Our target is TorD, a bacterial molecular chaperone. The site combines a helical surface with neighboring loops, offering a hydrophobic patch flanked by acidic side chains.

The target's sequence is: MDHQLTSDDLTATVRVYQLLARCWLSEIDLPLLRQLCNTPLADAFRAVGGTPPDDSTPEVREDLAFDYCQLFLGPANHLPPYQSVWTNGQFQAEPVESITRFIELVGCPEDRWDVMPDHLGAQLDLMQLILTAPTDSEALSREIASTYFAAHLSWATPLLTAAEKRAQTGFYRSLAIVTRDFLHLQQINMGATE

We start from this 82-residue minibinder: MRLGDFKLKRIIFYYHKGRLWYAIFKFANEEGNKLRFIVFFDDDGEPEYVTPEYNYEDAPEEWKELKRDWKERAKELLKEFR

Structure prediction before any mutation:
């Protein structure tokens, strides 16, 4: 698929980044769970191939939090969703220093996230901020977005593949698949506009 | 409640099948910097593990101190919120 991004295509792309960021940054809280079950957000998630949660009961929320925890929080054999872990084998400052330059570029507050900026959820959120930042040059904006993507989103496939295999809920299994497919499509689209 | 220049802002408790499973302790300082710890509980409801998300040669001294004695510090913090 080789075509120019339109305003509607950009809006849709930004919305997917926003949705994925919300889902990755933390456990699914009750407000988001309700949105994922019965609103246009549920439809958006299905449209990208996701499997919404069954309902918003306390049991479903607890099962989702348990799955998030065993996948990403621990206490052992978990998959920390941080770039430094997957590129350097341990938490380190190096990816964070690079990401910080992009944070400064878009001017978002340092306290925007509860997690370090090399967290996949934070990286997805920063991407949508880059795409929506005011600009005098669309070409420069696309180059900044492409540079950021290559540096800070292209690393995630091993994490997403492992999460797909280990997820205990259909929601998190499909979230891993959808995120991987979306990032693959984004990489292709950015290469096509060169 | 504080850990160096960080103040504890919130603890979120997660249950699964009627048992306390884990909690997230969220901290912030006056500059707006944030950090968090995940505390896991045993069958008696006592902290068993604490997982700092960052390791941490560059970490604040407060994090290094918590790692060295994390169970006792977690128990002390929990008394003020339970």
């Amino acid at each position: 698929m080789d075509h120019q991004l339109t305003s509607d295509d950009l809006t849709a792309t930004v919305r997917v980044y926003q949705l994925l960021a919300r889902c990755w940054l933390s456990e699914i809280d009750l407000p988001l769970l309700r949105q994922l079950c019965n609103t246009p957000l549920a439809d958006a998630f299905r449209a990208v191939g996701g499997t919404p949660p069954d309902d918003s009961t306390p049991e479903v929320r607890e099962d989702l939090a348990f799955d998030y925890c065993q996948l990403f929080l621990g206490p052992a054999n978990h998959l920390p969703p941080y770039q430094s872990v997957w590129t350097n084998g341990q938490f380190q400052a190096e990816p964070v220093e690079s990401i910080t330059r992009f944070i400064e570029l878009v001017g978002c507050p340092e306290d925007r996230w509860d997690v370090m900026p090399d967290h996949l959820g934070a990286q997805l959120d920063l991407m949508q901020l880059i795409l929506t930042a005011p600009t005098d040059s669309e070409a420069l904006s696309r180059e900044i977005a492409s540079t950021y993507f290559a540096a800070h989103l292209s690393w995630a496939t091993p994490l997403l593949t492992a999460a797909e295999k280990r997820a205990q809920t259909g929601f998190y299994r499909s979230l891993a698949i959808v995120t991987r497919d979306f990032l693959h499509l984004q990489q292709i689209n950015m290469g096509a506009t060169e | 409640m504080r850990l160096g220049d960080f103040k504890l802002k919130r603890i979120i408790f997660y249950y699964h099948k009627g048992r306390l499973w884990y909690a997230i302790f969220k901290f912030a300082n006056e500059e707006g910097n944030k950090l968090r710890f995940i505390v896991f509980f045993d069958d008696d409801g006592e902290p068993e593990y604490v997982t700092p998300e960052y390791n941490y040669e560059d970490a604040p001294e407060e994090w290094k101190e918590l790692k060295r004695d994390w169970k006792e510090r977690a128990k002390e913090l929990l008394k003020e919120f339970r």

The binder presents a beta sheet, laying Trp21, Tyr22, Ile38 and Phe40 across the target's Phe66, Cys69 and Leu73, while its lysines reach toward the target's Asp114. Every structure and outcome here is computed, so each shift in binding is a prediction rather than a measurement. Each step changes the best binder so far, which we call the parent.

## Step 1: Y14D and N55H

The binder's Tyr14, on strand 1, hydrogen-bonds to the target's Glu27 and rests against Ala65. Its loop residue Asn55 grazes the target's Phe91 and Gln92. Changing both is predicted to weaken binding greatly, leaving no reliable pose. Aspartate probably both removes useful surface and repels Glu27.

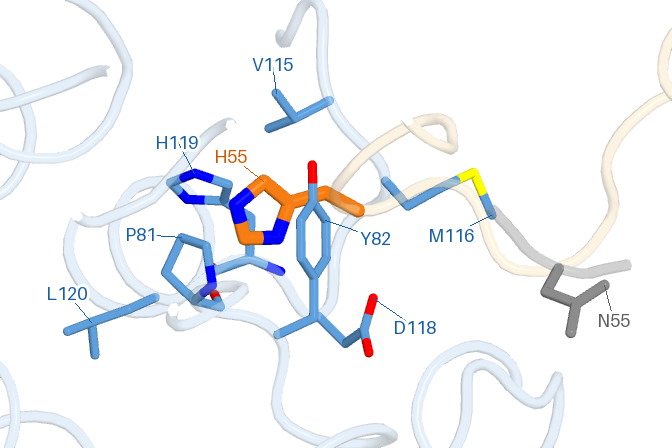
N55H is overlaid on the parent's pose near the target's Tyr82 and Met116, with the old side chain gray, the new orange and target residues blue. In every panel, a dashed line is a polar contact in that particular model; the description keeps to bonds found in a majority of the models.

## Step 2: F40W and P60Y

Phe40, on strand 3, lies against the target's Cys69, Gly74 and Pro75, while Pro60, in the binder's helix, has no lasting contact. The predicted effect is strongly negative, and the binder's placement becomes uncertain. Tryptophan may be too bulky here.

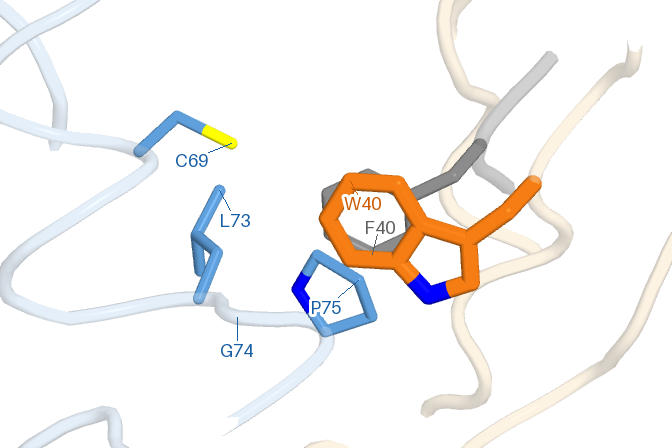
F40W is shown beside the target's Cys69, Leu73, Gly74 and Pro75.

## Step 3: Y15K, V50N and Y56R

Tyr15, on strand 1, brushes the target's Glu62, and Tyr56, in a loop, its Phe91. Val50, on strand 4, makes no regular contact. Together these changes are predicted to strengthen binding, and all three enter the parent.

Arg56 now meets the target's Met116 and forms a salt bridge with Asp118, the likeliest source of the gain since the other two add no contacts. Elsewhere, Phe40 reaches the target's Leu73, while the binder's Lys34 loses its polar links to Asp111 and Asp114.

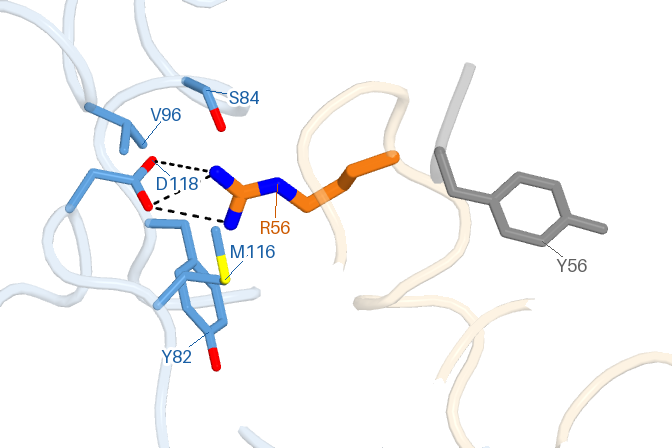
Y56R appears with the target's Tyr82, Met116 and Asp118.

## Step 4: F40V and P52W

Phe40 covers the target's Cys69 and Leu73 through Pro75, and Pro52, on strand 4, touches its His78. Binding is predicted to weaken. Valine loses the patch, tryptophan only skims the target's Phe91, and the binder shifts, breaking Tyr22's original hydrogen bonds. Valine is probably too short to replace the ring.

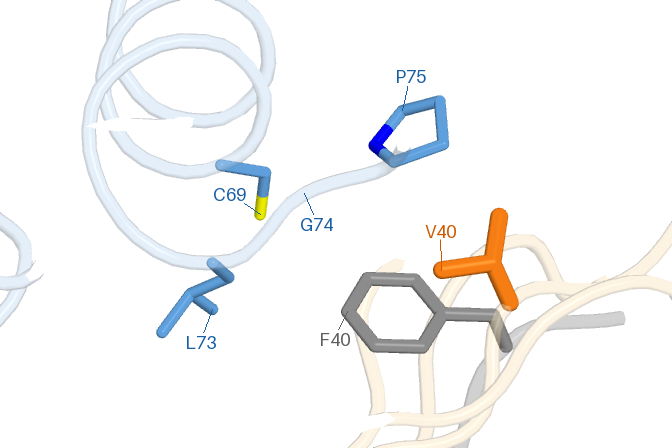
F40V is drawn with the target's Cys69, Leu73 and Pro75.

## Step 5: E31L, G32D and K34M

Glu31 and Gly32, at the entry to strand 3, lightly touch the target's Asp111, and Lys34 leans against its Asp114. The predicted effect is sharply negative, with no dependable pose. Removing a lysine and placing aspartate beside this acidic loop may spoil the charge match.

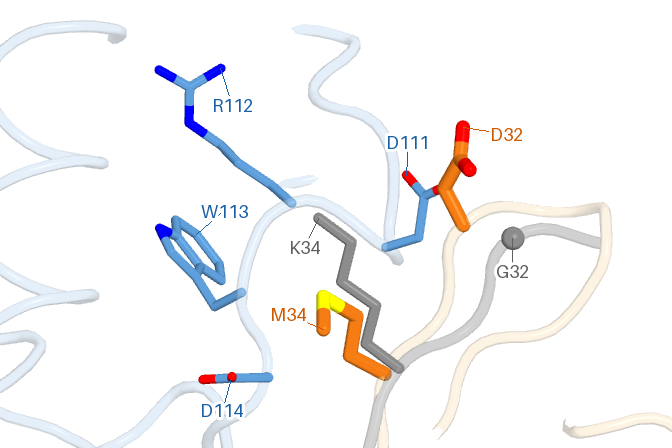
K34M and G32D are overlaid on the parent's pose by the target's Asp111 and Asp114.

## Step 6: Y14F, R36H and R56F

Tyr14 contacts the target's Glu27 and Ala65, Arg36 on strand 3 its Asp114 and Val115, and Arg56 its Met116 and Asp118. Predicted binding weakens greatly, and no clear arrangement emerges. Losing two arginines near aspartates could explain this, so we cannot single out the missing hydroxyl.

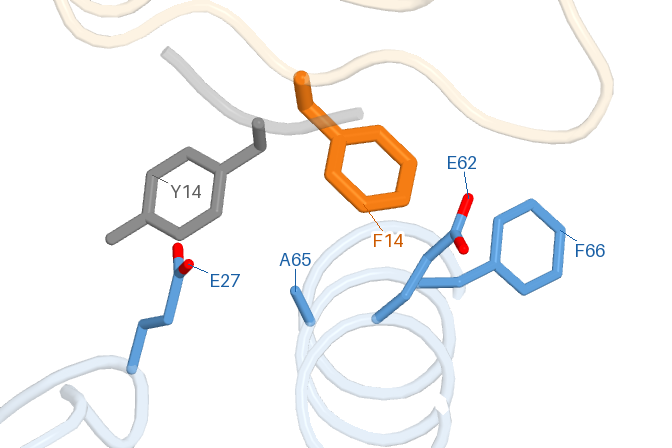
Y14F is seen among the target's Glu27, Ala65 and Phe66.

## Step 7: Y22M, R36K and E53Q

Tyr22, on strand 2, hydrogen-bonds to the target's Glu27 and Ala65 backbone while covering Cys69 and Leu73. Arg36 meets the target's Asp114 and Val115, and Glu53, on strand 4, its Tyr82. This combination is predicted to weaken binding severely.

The pose moves, methionine keeps only Cys69, and the other two new residues make glancing contacts. Methionine is hydrophobic but lacks tyrosine's ring and hydroxyl, which plausibly accounts for much of the loss.

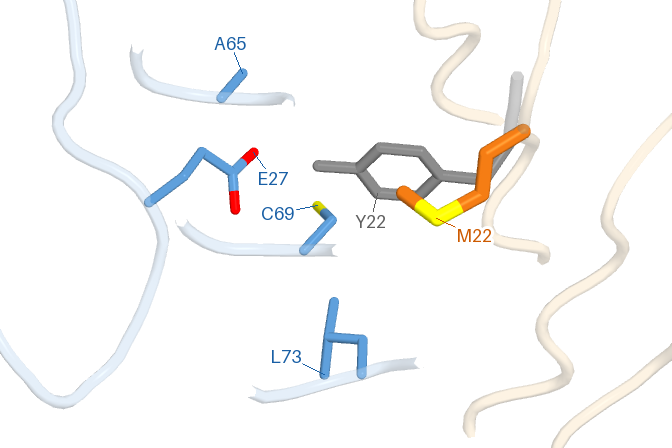
Y22M is shown with the target's Glu27, Ala65, Cys69 and Leu73.

## Step 8: Y22W, E53D and R56Y

Tyr22 spans the target's Glu27 and hydrophobic patch, Glu53 adjoins its Tyr82, and Arg56 pairs with its Asp118. The predicted effect is large and negative. Without a trustworthy pose, we can only infer that tryptophan fits poorly or that the salt bridge is missed.

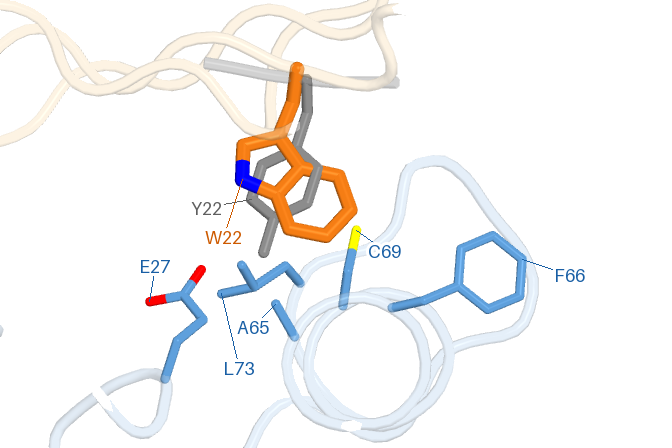
Y22W is superimposed on the parent's pose near the target's Glu27 and Cys69.

## Step 9: R36K, F40Y and R56Y

The two arginines sit by the target's Asp114 and Asp118, and Phe40 by its Leu73 and Pro75. We see much weaker predicted binding and no settled placement. A hydroxyl at position 40 may be costly to bury, though either arginine change could contribute.

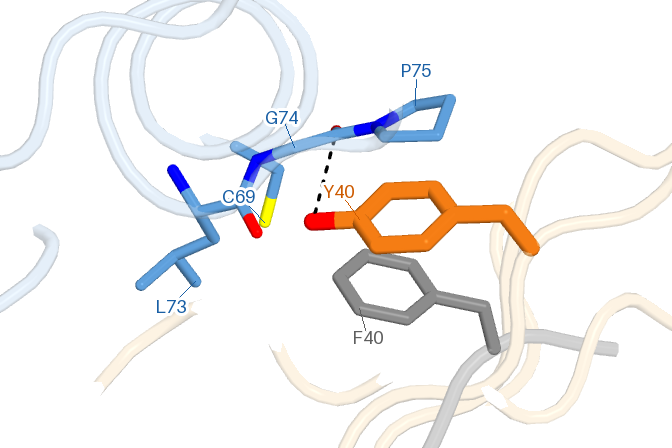
F40Y appears beside the target's Cys69, Leu73 and Pro75.

## Step 10: Y49F and Y54M

On strand 4, Tyr49 rests against the target's Pro75, and Tyr54 hydrogen-bonds to the backbone of its Asp114. Predicted binding is essentially unchanged, so the parent stays. Phenylalanine keeps the proline contact, while methionine makes no persistent one. Neither hydroxyl seems essential.

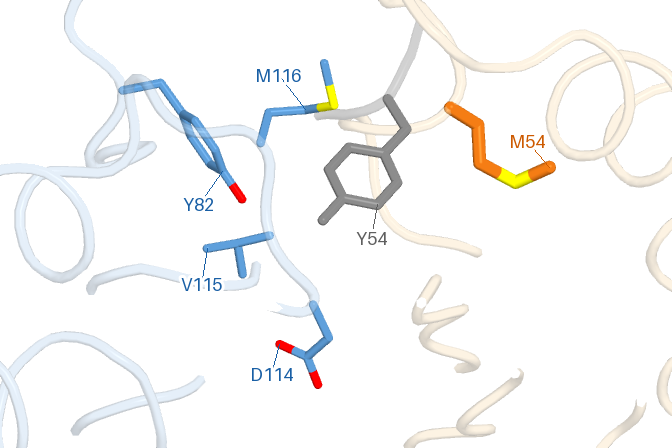
Y54M is drawn near the target's Tyr82, Asp114 and Met116.

## Step 11: Y22K and E53V

Tyr22 lies over the target's Cys69 and Leu73, and Glu53 against its Tyr82. These changes are predicted to weaken binding markedly, leaving the pose unresolved. Lysine might complement the target's nearby Glu27, but probably makes a poor cover for hydrophobic surface.

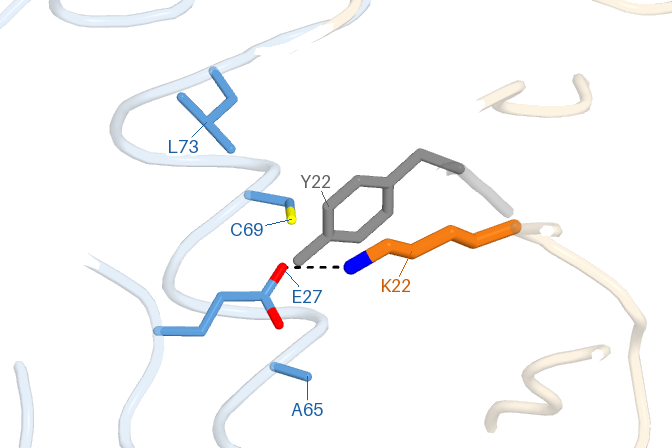
Y22K is overlaid on the parent's pose beside the target's Glu27, Cys69 and Leu73.

## Step 12: E53N, R56L and D58L

Glu53 touches the target's Tyr82. Arg56 and the helix residue Asp58 both meet its Met116, with Arg56 also bridging to Asp118. The predicted effect is negative. The binder shifts, Asn53 and Leu58 disengage, and Leu56 merely brushes Met116. Added hydrophobicity apparently cannot replace the lost contacts.

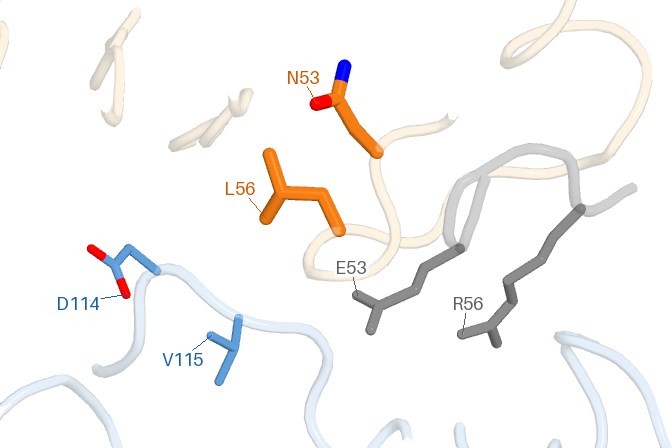
R56L and E53N appear near the target's Asp114 and Val115, with the parent laid onto the new pose.

## Step 13: K15R, K26S and R36E

Lys15 grazes the target's Glu62. Lys26, on strand 2, forms a salt bridge with the target's Asp114, which Arg36 also touches. Predicted binding falls steeply, and the new contacts cannot be assigned. Trading two positive charges for a negative one beside Asp114 likely creates repulsion.

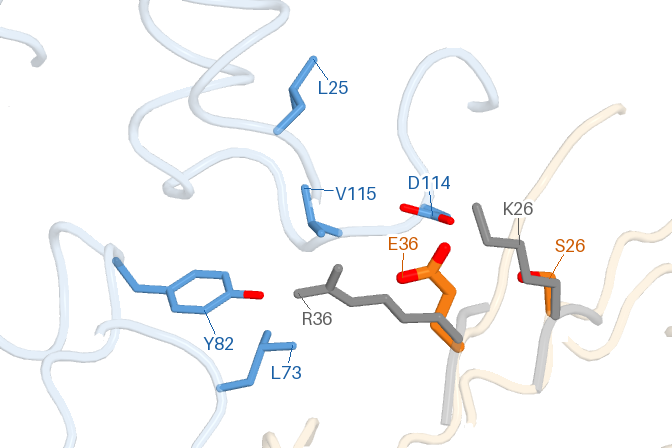
R36E and K26S are superimposed on the parent's pose near the target's Asp114 and Val115.

## Step 14: R36K, F40W and E53Q

Arg36 borders the target's Asp114 and Val115, Phe40 its hydrophobic patch, and Glu53 its Tyr82. The predicted effect is heavily negative, with no convincing pose. As in step 2, tryptophan may crowd the patch, although neither step tests it alone.

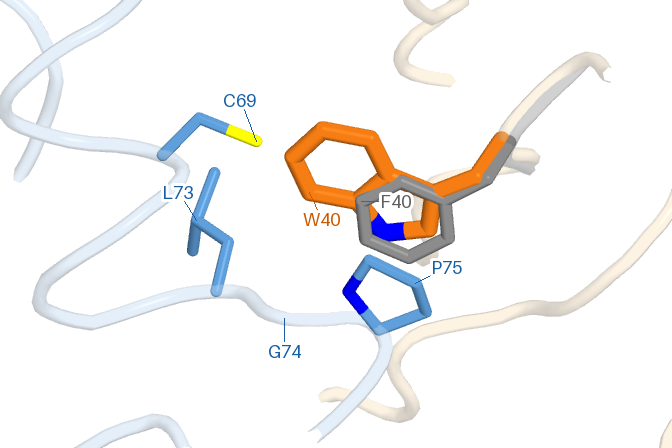
F40W is overlaid on the parent's pose by the target's Cys69, Gly74 and Pro75.

## Step 15: Y22W and R56P

Tyr22 hydrogen-bonds to the target's Glu27 and Ala65, and Arg56 pairs with its Asp118. Replacing them is predicted to weaken binding greatly, and the placement is unclear. Tryptophan probably cannot reproduce those bonds, while proline removes a charge and restricts the loop.

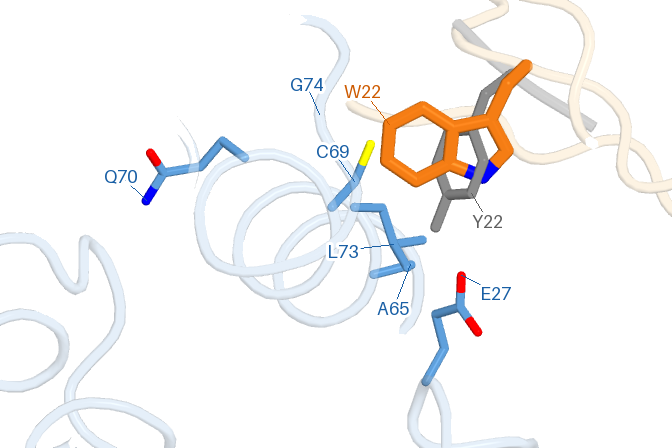
Y22W is laid onto the parent's pose among the target's Glu27, Ala65 and Leu73.

## Step 16: E53Q and P60Y

Glu53 rests against the target's Tyr82, and Pro60 just reaches its Met116. The predicted effect is positive, and both changes are kept.

Gln53 hydrogen-bonds to Tyr82, while Tyr60 has no stable contact. The binder's Lys34 regains its links to Asp111 and Asp114, and its Arg36 leaves Asp114 for a salt bridge with Glu27. Its Lys26 loses Asp114, and its His16 loses Glu62. A neutral amide may suit this acidic surface better than glutamate. Still, both changes appeared in losing combinations, and neither is tested alone.

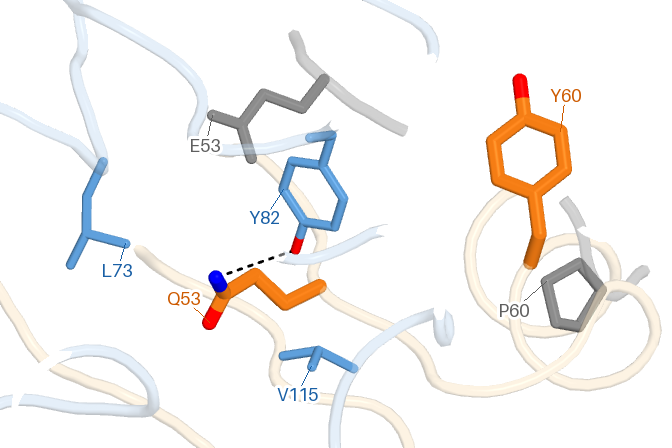
E53Q and P60Y appear with the target's Leu73, Tyr82 and Val115, with the parent laid onto the new pose.

## The resulting design

The best design carries Y15K, V50N, E53Q, Y56R and P60Y. It is predicted to bind far better than the start, through a confidently modelled interface.

Its sequence is: MRLGDFKLKRIIFYKHKGRLWYAIFKFANEEGNKLRFIVFFDDDGEPEYNTPQYNREDAYEEWKELKRDWKERAKELLKEFR

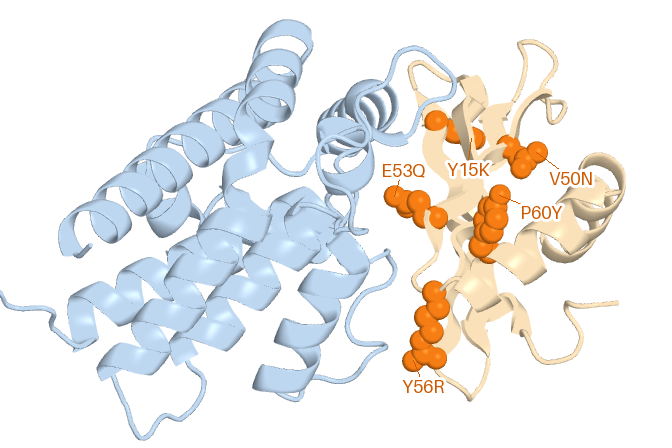
The whole complex shows the target in pale blue and the binder in pale orange, with changed side chains as orange spheres.

So what does TorD want from a binder? The predictions favor an aromatic center, with Tyr22 supplying both a ring and hydrogen bonds, and Phe40 fitting against the target's Cys69, Gly74 and Pro75. The binder's Tyr14, His16, Trp21 and Ile38 extend that surface, though the last three are never varied. Position 49 appears to accept tyrosine or phenylalanine.

Around this center, they favor positive side chains at binder positions 34, 36 and 56, which finally pair with the target's Asp114, Glu27 and Glu110, respectively, and glutamine at 53 facing its Tyr82. Although the changes always come in groups, the predictions argue against replacing Tyr22, resizing Phe40, stripping away those positive charges, or adding acidic residues opposite the target's own.